# Editing a nanobody against a Lottia gigantea Apple domain-containing protein

Our target is an Apple domain-containing protein from Lottia gigantea.

Target sequence: MSKECVEEEWRYQNPICKRTECSYKYLNKTCLASSYTDYYDHTNTDEDDQCDEECKSNTRWCTASIFYAGDNCNLYKAPIIFGSYDLDLNQCIEKCKERSDCVTLSLWTEYGNECFLFNVTLAELPDGSTTENNACTIVEKIC

Starting nanobody, numbered sequentially along the chain: QVQLQESGGGLVQPGGSLRLSCAASGTTIPLDYTGWYRQAPGKERELVASIGGFGMIKYAESVEGRFTISRDNVKNTLYLQMNSLKPEDTAMYYCRDALRDSWGQGTQVTVSS

Folding the sequences together gives this model.
């Protein structure tokens, strides 16, 4: 329970907090239909720590990084705030719960798990159009 | 709606190389969530290589180290570079846009002496 759940009655009696938990709106079988090539850049690093440091040295634009396949380093830009190739839906939701800036997540499962978190709503994405596909789930966090 | 056209197949000797191309038309959105599949006679269609929308590349174990998938988003074209080809790579190769659930017509690859 967070103290940031504030209601008028909270100030007087502190007996009830109506916003004790965020709710999650599921858009099952729904994919983002936009190109994401503008949201990441690729480089090579020897190790995961070096990929993370590459992102940190580019704080003007880099918001997240993924190291994979031994030497690949993908660097991501806003509105992406986190990405992983290894999380299922429940794990992806847990990552969004851990971050106050997470508003939307996208999971793709056909080629493996692509879990990506965003700090904007689906409607706020520059090209937030969607299409129906069985391999995708979008979840919006409503607090 | 989106149309996928494969090319680059043919007959090649064992140990040879081929480069497959898949051109996408009928869309202004770059080809995302794409992959190459293959189907040999009497077998089920199998994933060979894929690129996720956020850059994850995956290979079937049987082709890892020999095949390379890549994408040119300006040309909206997906590639499969196939090196060190073996007779067991003989199959019809299909390009797929998984986001739009679209398939190409296929290009035949035959590896034979």
């Amino acid at each position: 329970m967070s103290k940031e759940c504030v209601e008028e009655e909270w100030r007087y009696q502190n007996p009830i907090c109506k916003r004790t938990e965020c709710s999650y709106k599921y858009l099952n079988k729904t994919c983002l239909a936009s190109s994401y090539t503008d949201y990441y850049d690729h480089t090579n690093t020897d190790e995961d720590d070096q990929c993370d440091e590459e992102c940190k040295s580019n704080t003007r634009w880099c918001t997240a990084s993924i190291f994979y396949a031994g030497d690949n380093c993908n660097l991501y830009k806003a509105p992406i705030i986190f990405g992983s190739y290894d999380l299922d839906l429940n794990q992806c939701i847990e990552k969004c719960k851990e971050r106050s800036d997470c508003v939307t997540l996208s999971l793709w499962t056909e080629y493996g798990n692509e879990c990506f978190l965003f700090n904007v709503t689906l409607a706020e994405l520059p090209d937030g159009s969607t299409t129906e596909n069985n391999a995708c789930t979008i979840v919006e966090k409503i607090c | 709606q989106v149309q996928l056209q494969e090319s680059g197949g043919g007959l090649v000797q064992p140990g040879g190389s081929l480069r497959l191309s898949c051109a996408a038309s009928g869309t202004t959105i770059p080809l995302d969530y794409t992959g190459w599949y293959r189907q040999a006679p009497g077998k089920e269609r199998e994933l060979v290589a894929s690129i996720g929308g956020f850059g994850m590349i995956k290979y079937a174990e049987s082709v890892e180290g020999r095949f390379t998938i890549s994408r040119d988003n300006v040309k909206n074209t997906l590639y499969l570079q196939m090196n060190s080809l073996k007779p067991e790579d003989t199959a019809m190769y299909y390009c797929r846009d998984a986001l739009r659930d679209s398939w190409g017509q296929g290009t035949q690859v035959t590896v034979s002496s």

Every structure and every change in binding here comes from computation, with nothing measured at the bench.

## The CDR loops and the target's C31 to T37 stretch

We begin with D32Y in the binder's CDR1, a mutant predicted to bind far more weakly than the starting design. The aspartate only grazes target S34, S35, Y36 and T37. With tyrosine, the nanobody cannot be placed reliably, so we have no new contacts to read. Perhaps the ring is too large to sit beside this loop. The starting design remains our template, the best design so far.

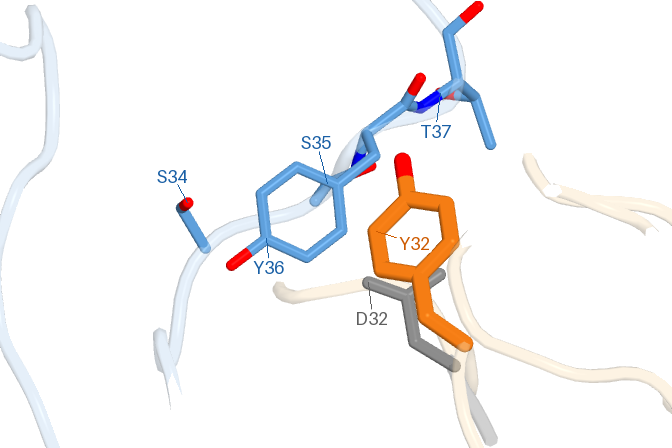
D32Y laid onto the earlier pose, with the old side chain gray, the new one orange and target S34 to T37 blue. Here and below, any dashes link polar atoms that lie close in one sampled model; the discussion ignores those that don't recur across predictions.

G53P, in CDR2, is predicted to bind more tightly. The glycine's backbone hydrogen bond to target E114 gives way to a proline ring resting against target W108. Notice also that binder Y33 gains contacts with target C31 and L32. Proline restricts the backbone, so it may help by shaping the loops as well as by adding nonpolar surface. We carry G53P forward.

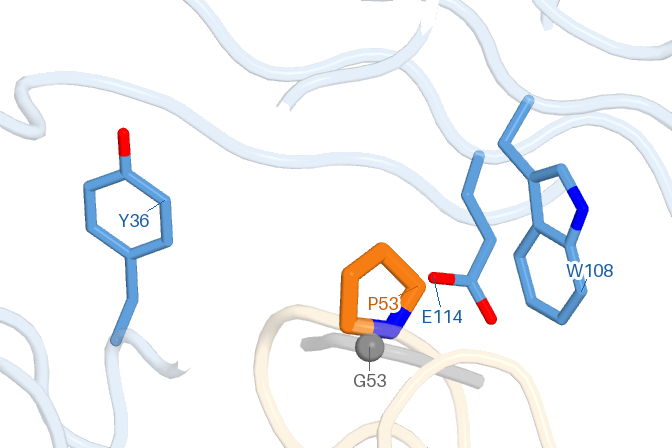
G53P beside target Y36, W108 and E114.

Back in CDR1, Y33V underperforms the new template in silico. The tyrosine lies against target C31, L32 and W108 and hydrogen bonds to the L32 backbone, whereas valine keeps no lasting contact. Binder Y37 and L47 also lose contacts with target E110 and Y111, respectively. Valine presumably lacks the reach this site needs.

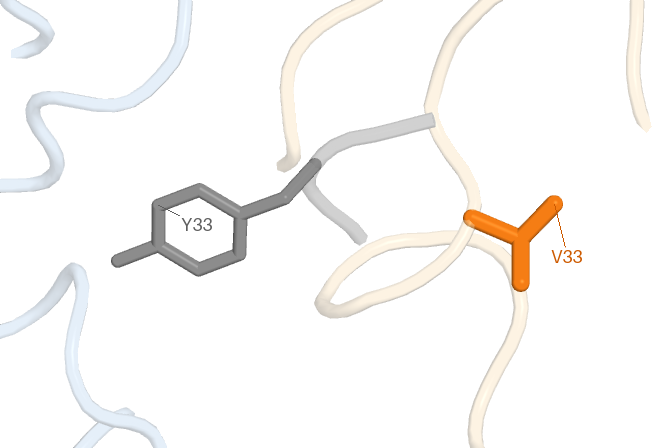
Y33V, with the old binder laid onto the new pose.

What about L99I, in CDR3? It is expected to be a weaker binder. Isoleucine keeps leucine's contacts with target C31 and T131 and its backbone hydrogen bond to N133, but lets go of A33. Binder Y33 also comes away from target C31 and L32. The two residues are isomers, so the position of the branch appears to matter.

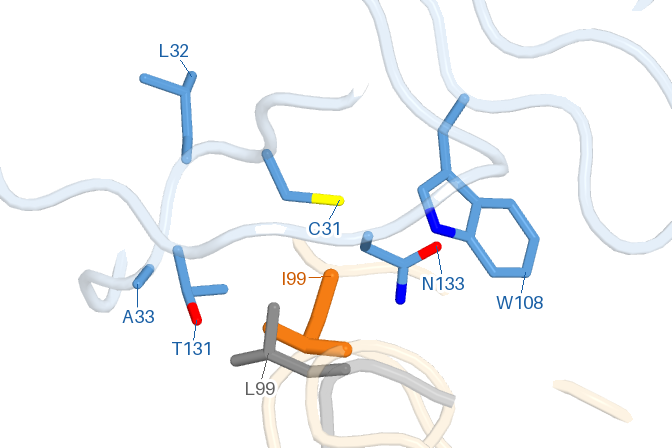
L99I among target C31, A33, T131 and N133.

## CDR2 and the target's aromatic surface

The edit F54N is predicted to destabilize the complex severely. In the template, this CDR2 phenylalanine nestles among target Y36, I80, F116 and F118, while its backbone hydrogen bonds to Y76. The mutant yields no trustworthy pose. A small polar amide is probably a poor substitute for a ring in such hydrophobic surroundings.

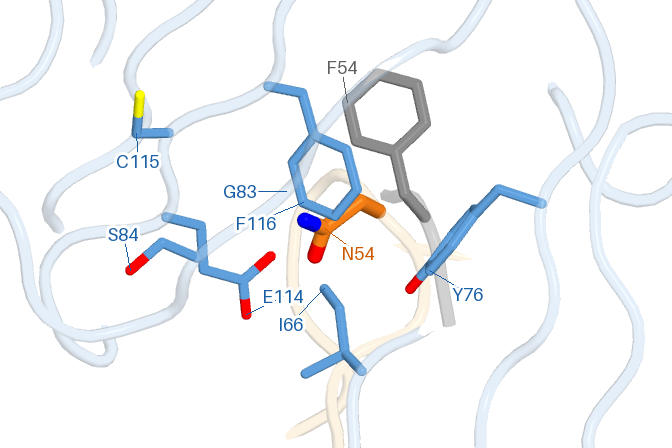
F54N laid onto the earlier pose, near target I66, Y76, E114 and F116.

One residue along, G55Y is predicted to bind more weakly. The backbone hydrogen bonds to target Y68 and N74 survive, and the new ring leans on target Y40. However, Y40 loses its hydrogen bond with binder R71, and binder Y33 loses its packing against target L32. The added bulk seems to cost more than it brings.

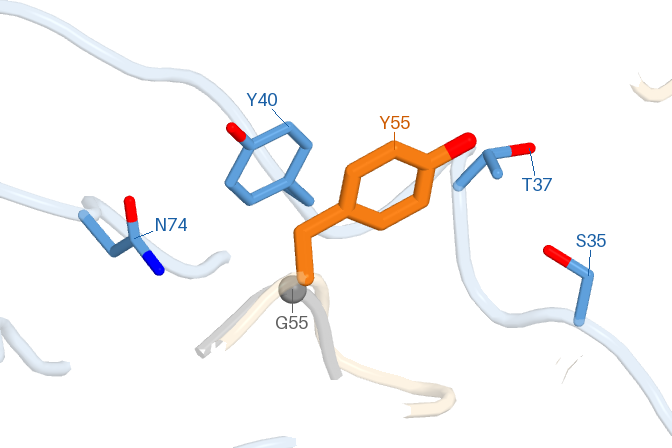
G55Y with target S35, T37, Y40 and N74.

G52F, also in CDR2, underperforms in silico. Glycine merely brushes target W108 and E114, while phenylalanine presses against both, along with Y85 and Y111. That looks attractive, but binder M56 parts from target F116, and binder Y37 switches its hydrogen bond from target E110 to Y111. The ring may be making room for itself at its neighbours' expense.

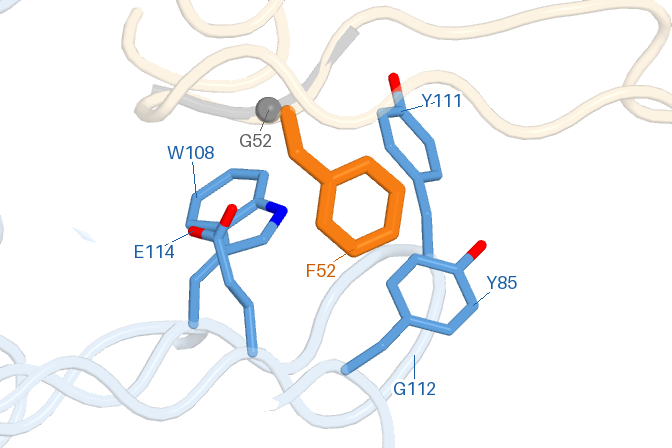
G52F among target Y85, W108, Y111 and E114.

## Around target W108 and its neighbours

With G35M in CDR1, predicted binding is about the same. Glycine hardly reaches target Y111, while methionine extends to W108 and E110. Elsewhere, binder K58 gains a salt bridge to target E114, but binder Y37 loses its contacts with E110 and Y111. The gains and losses plausibly cancel, and the template keeps glycine.

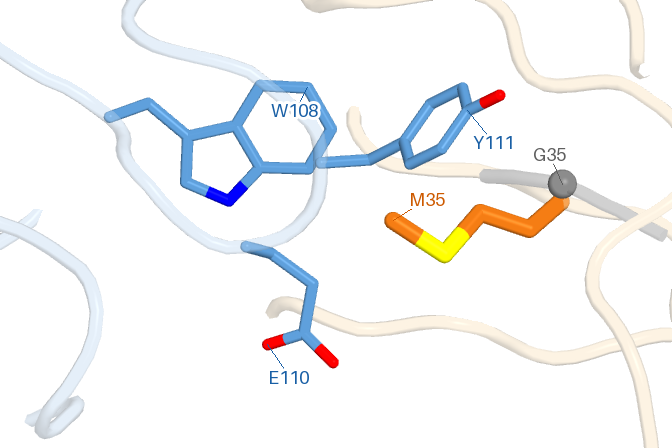
G35M beside target W108, E110 and Y111.

We return to CDR2 with P53L, which is expected to be a weaker binder. Proline sits against target W108, but leucine turns to L32 and Y36 instead. Binder Y33 gives up the very contacts with target C31 and L32 that arrived with proline. This supports the idea that proline helps through loop shape, something a flexible hydrophobic residue does not reproduce.

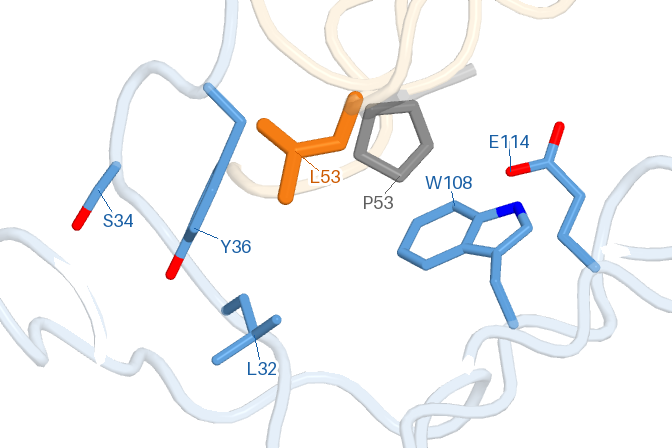
P53L with target L32, Y36 and W108.

Next door, F54T underperforms by a wide margin in silico. The ring that meets target Y36, I80, F116 and F118 is gone, and no dependable arrangement of the complex emerges. Threonine and asparagine thus tell the same story, suggesting that this pocket needs a large nonpolar occupant.

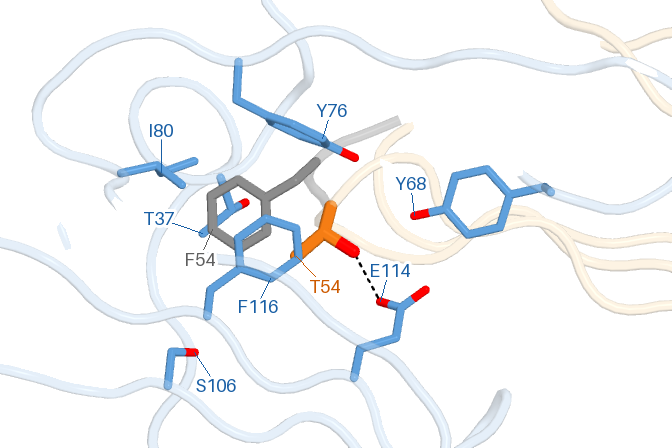
F54T near target Y76, I80, E114 and F116.

In CDR3, L99T is predicted to destabilize the complex. The backbone still hydrogen bonds to target N133, but leucine's contacts with C31, A33 and T131 disappear, and binder Y33 loses its hold on target L32. Like isoleucine, threonine branches close to the backbone, and it is also shorter and more polar. Leucine's shape seems the better fit.

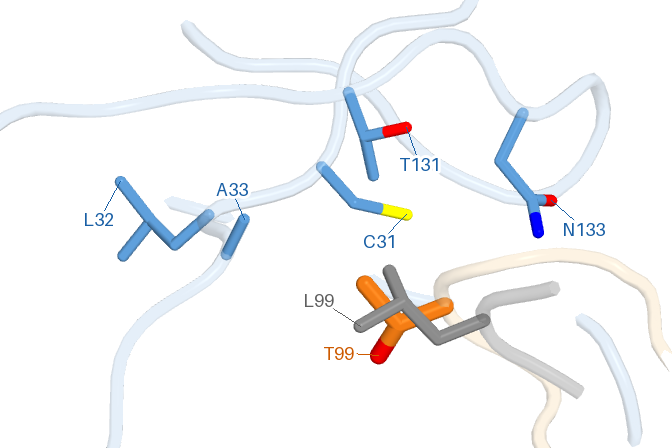
L99T among target C31, A33, T131 and N133.

G35S performs on a par with the template in silico and is set aside. Glycine's glancing contact with target Y111 is replaced by nothing steady. Binder Y37 loses target E110 and Y111, and binder P53 loses W108, with no evident penalty. Those particular contacts may therefore contribute little.

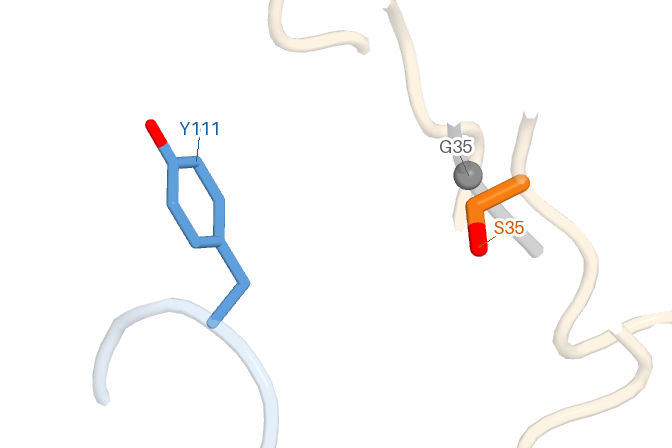
G35S beside target Y111.

Now take A98L in CDR3, which leaves predicted binding essentially unchanged. Alanine touches target E110, leucine adds W108 and Y111, and both make a backbone hydrogen bond to N133. Meanwhile binder Y33 loses packing against target L32, and binder Y37 swaps its hydrogen bond from target E110 to Y111. There appears to be room here but little reward for filling it, so alanine stays.

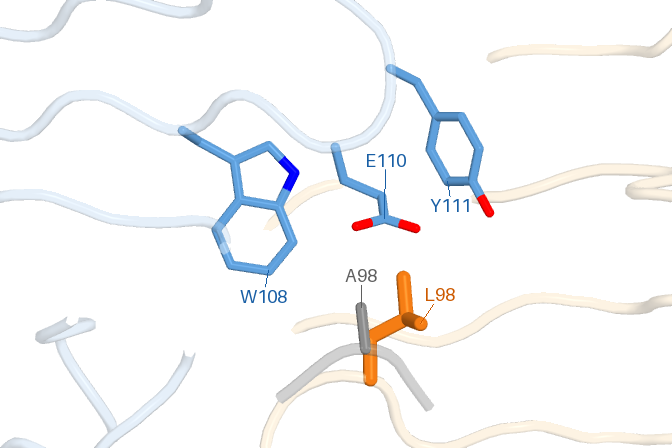
A98L with target W108, E110 and Y111.

## The flanks of CDR2 and the edge of CDR1

M56P is expected to be a much weaker binder. Methionine spreads across target I66, Y68, Y85, E114 and F116, and proline no longer reaches I66 or Y85. Its neighbours suffer too: binder F54 leaves target Y36, and binder G55 loses its backbone hydrogen bond to Y68. Proline here probably both shortens a useful side chain and distorts the loop.

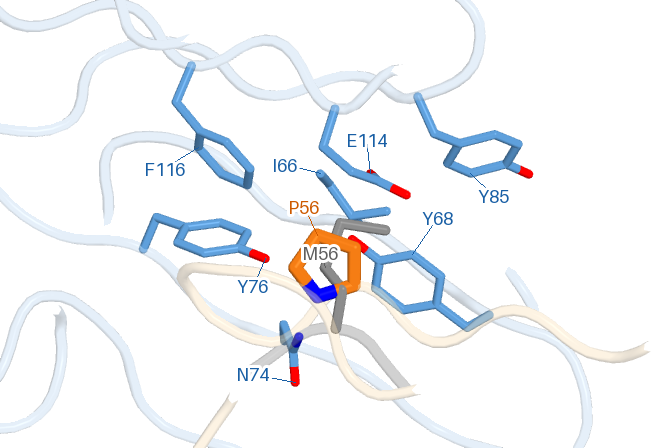
M56P among target I66, Y68, Y85, E114 and F116.

At the start of CDR2, S50K is predicted to stabilize the complex. Serine simply touches target Y111. Lysine lies along W108 and hydrogen bonds to the backbone of target E110 and G112. That suits its chemistry, since the hydrocarbon stem can cover a ring while the amino group reaches carbonyl oxygens.

Farther along, binder I57 moves its backbone hydrogen bond from target Y68 to Y85, and binder K58 gains a salt bridge with target D86, although binder P53 comes off W108. The benefit may therefore be spread along the loop. S50K joins G53P in the template.

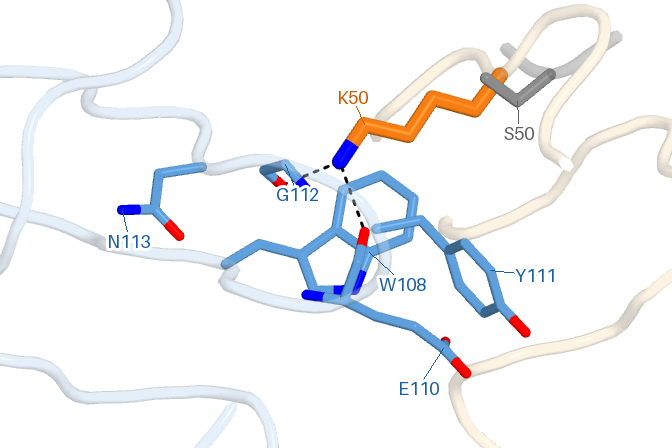
S50K with target W108, E110, Y111 and G112.

Against this new template, I29R in CDR1 is predicted to bind about equally well. Isoleucine has no persistent partner, while arginine finds a hydrogen bond to the backbone of target A33. Such a peripheral bond may barely repay the cost of ordering a flexible side chain. We keep isoleucine.

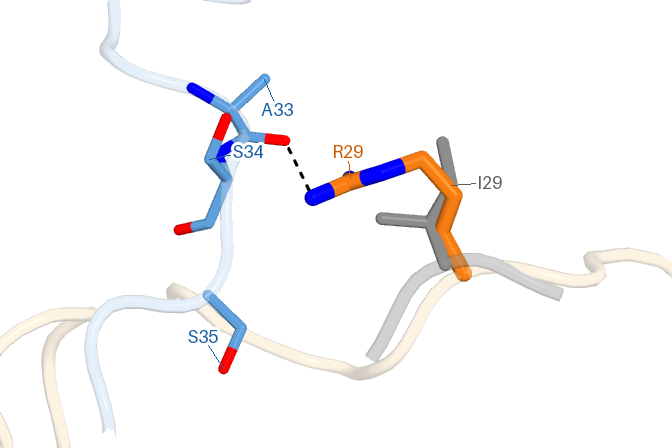
I29R beside target A33, S34 and S35.

The mutant G55K underperforms in silico. Lysine preserves the backbone hydrogen bond to target N74 and adds contact with Y40, and nothing is lost, so the contacts do not explain the result. Since tyrosine also falls short here, the loop may need a backbone conformation that comes most easily to glycine.

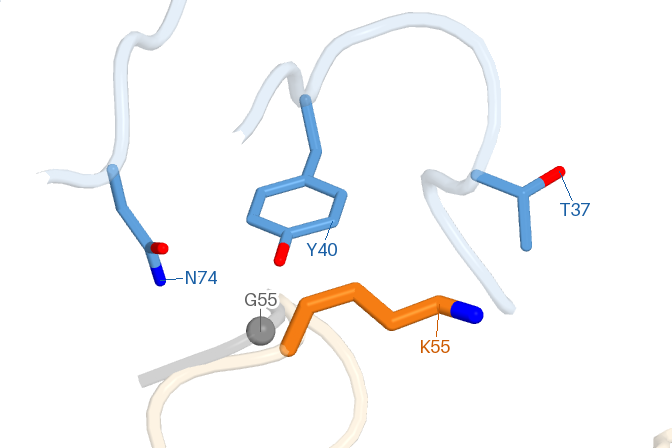
G55K with target T37, Y40 and N74.

For K58H in CDR2, the predicted stability of the complex scarcely moves. Lysine rests on target Y85 and forms a salt bridge with D86. Histidine gives up the bridge but stays against Y85 and hydrogen bonds to it, while binder I57 loses its own backbone bond to Y85. It looks like an even exchange, and the template retains lysine.

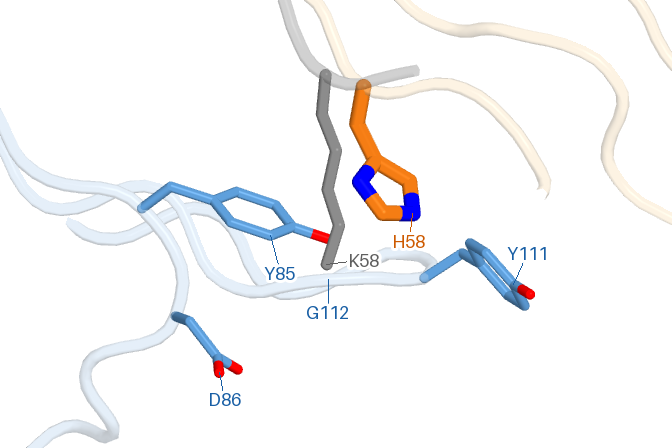
K58H near target Y85, D86, Y111 and G112.

## The interface as a whole

The best design is G53P+S50K. It is predicted to bind far more tightly than the starting nanobody, although confidence in its modelled interface is only moderate.

Final sequence: QVQLQESGGGLVQPGGSLRLSCAASGTTIPLDYTGWYRQAPGKERELVAKIGPFGMIKYAESVEGRFTISRDNVKNTLYLQMNSLKPEDTAMYYCRDALRDSWGQGTQVTVSS

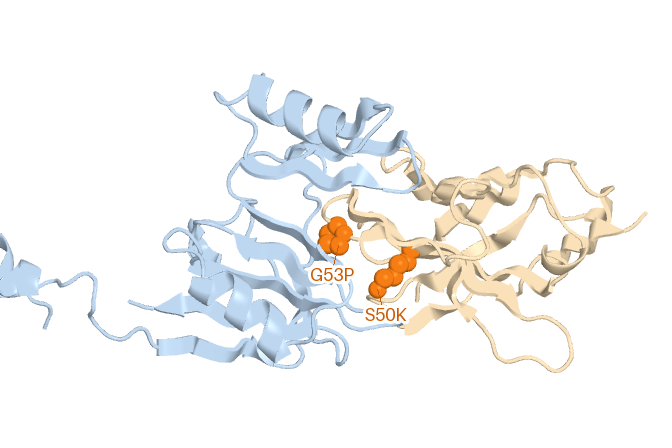
The final complex, with the target pale blue, the binder pale orange and the side chains from G53P+S50K as orange spheres.

So what does this target want? The predictions favor well-fitted hydrophobic side chains. Binder F54 supplies an aromatic ring for the pocket around target Y36, I80, F116 and F118, and binder M56 a long, flexible chain reaching I66 and Y85. Near target C31, they favor tyrosine's reach at binder position 33 and leucine's particular shape at 99.

Around those anchors, they favor lysine at binder position 50, spanning target W108 and the adjoining loop backbone, along with proline at 53 and glycine at 52 and 55. Binder positions 29, 35, 58 and 98 tolerate the edits tried without gaining from them.

The predictions argue against small polar residues at binder position 54, proline at 56, tyrosine at 32, beta-branched residues at 33 or 99, and extra bulk at 52, 53 or 55. Added contact alone is a poor guide on this surface, so judge each new side chain also by what it does to the loop and the anchors around it.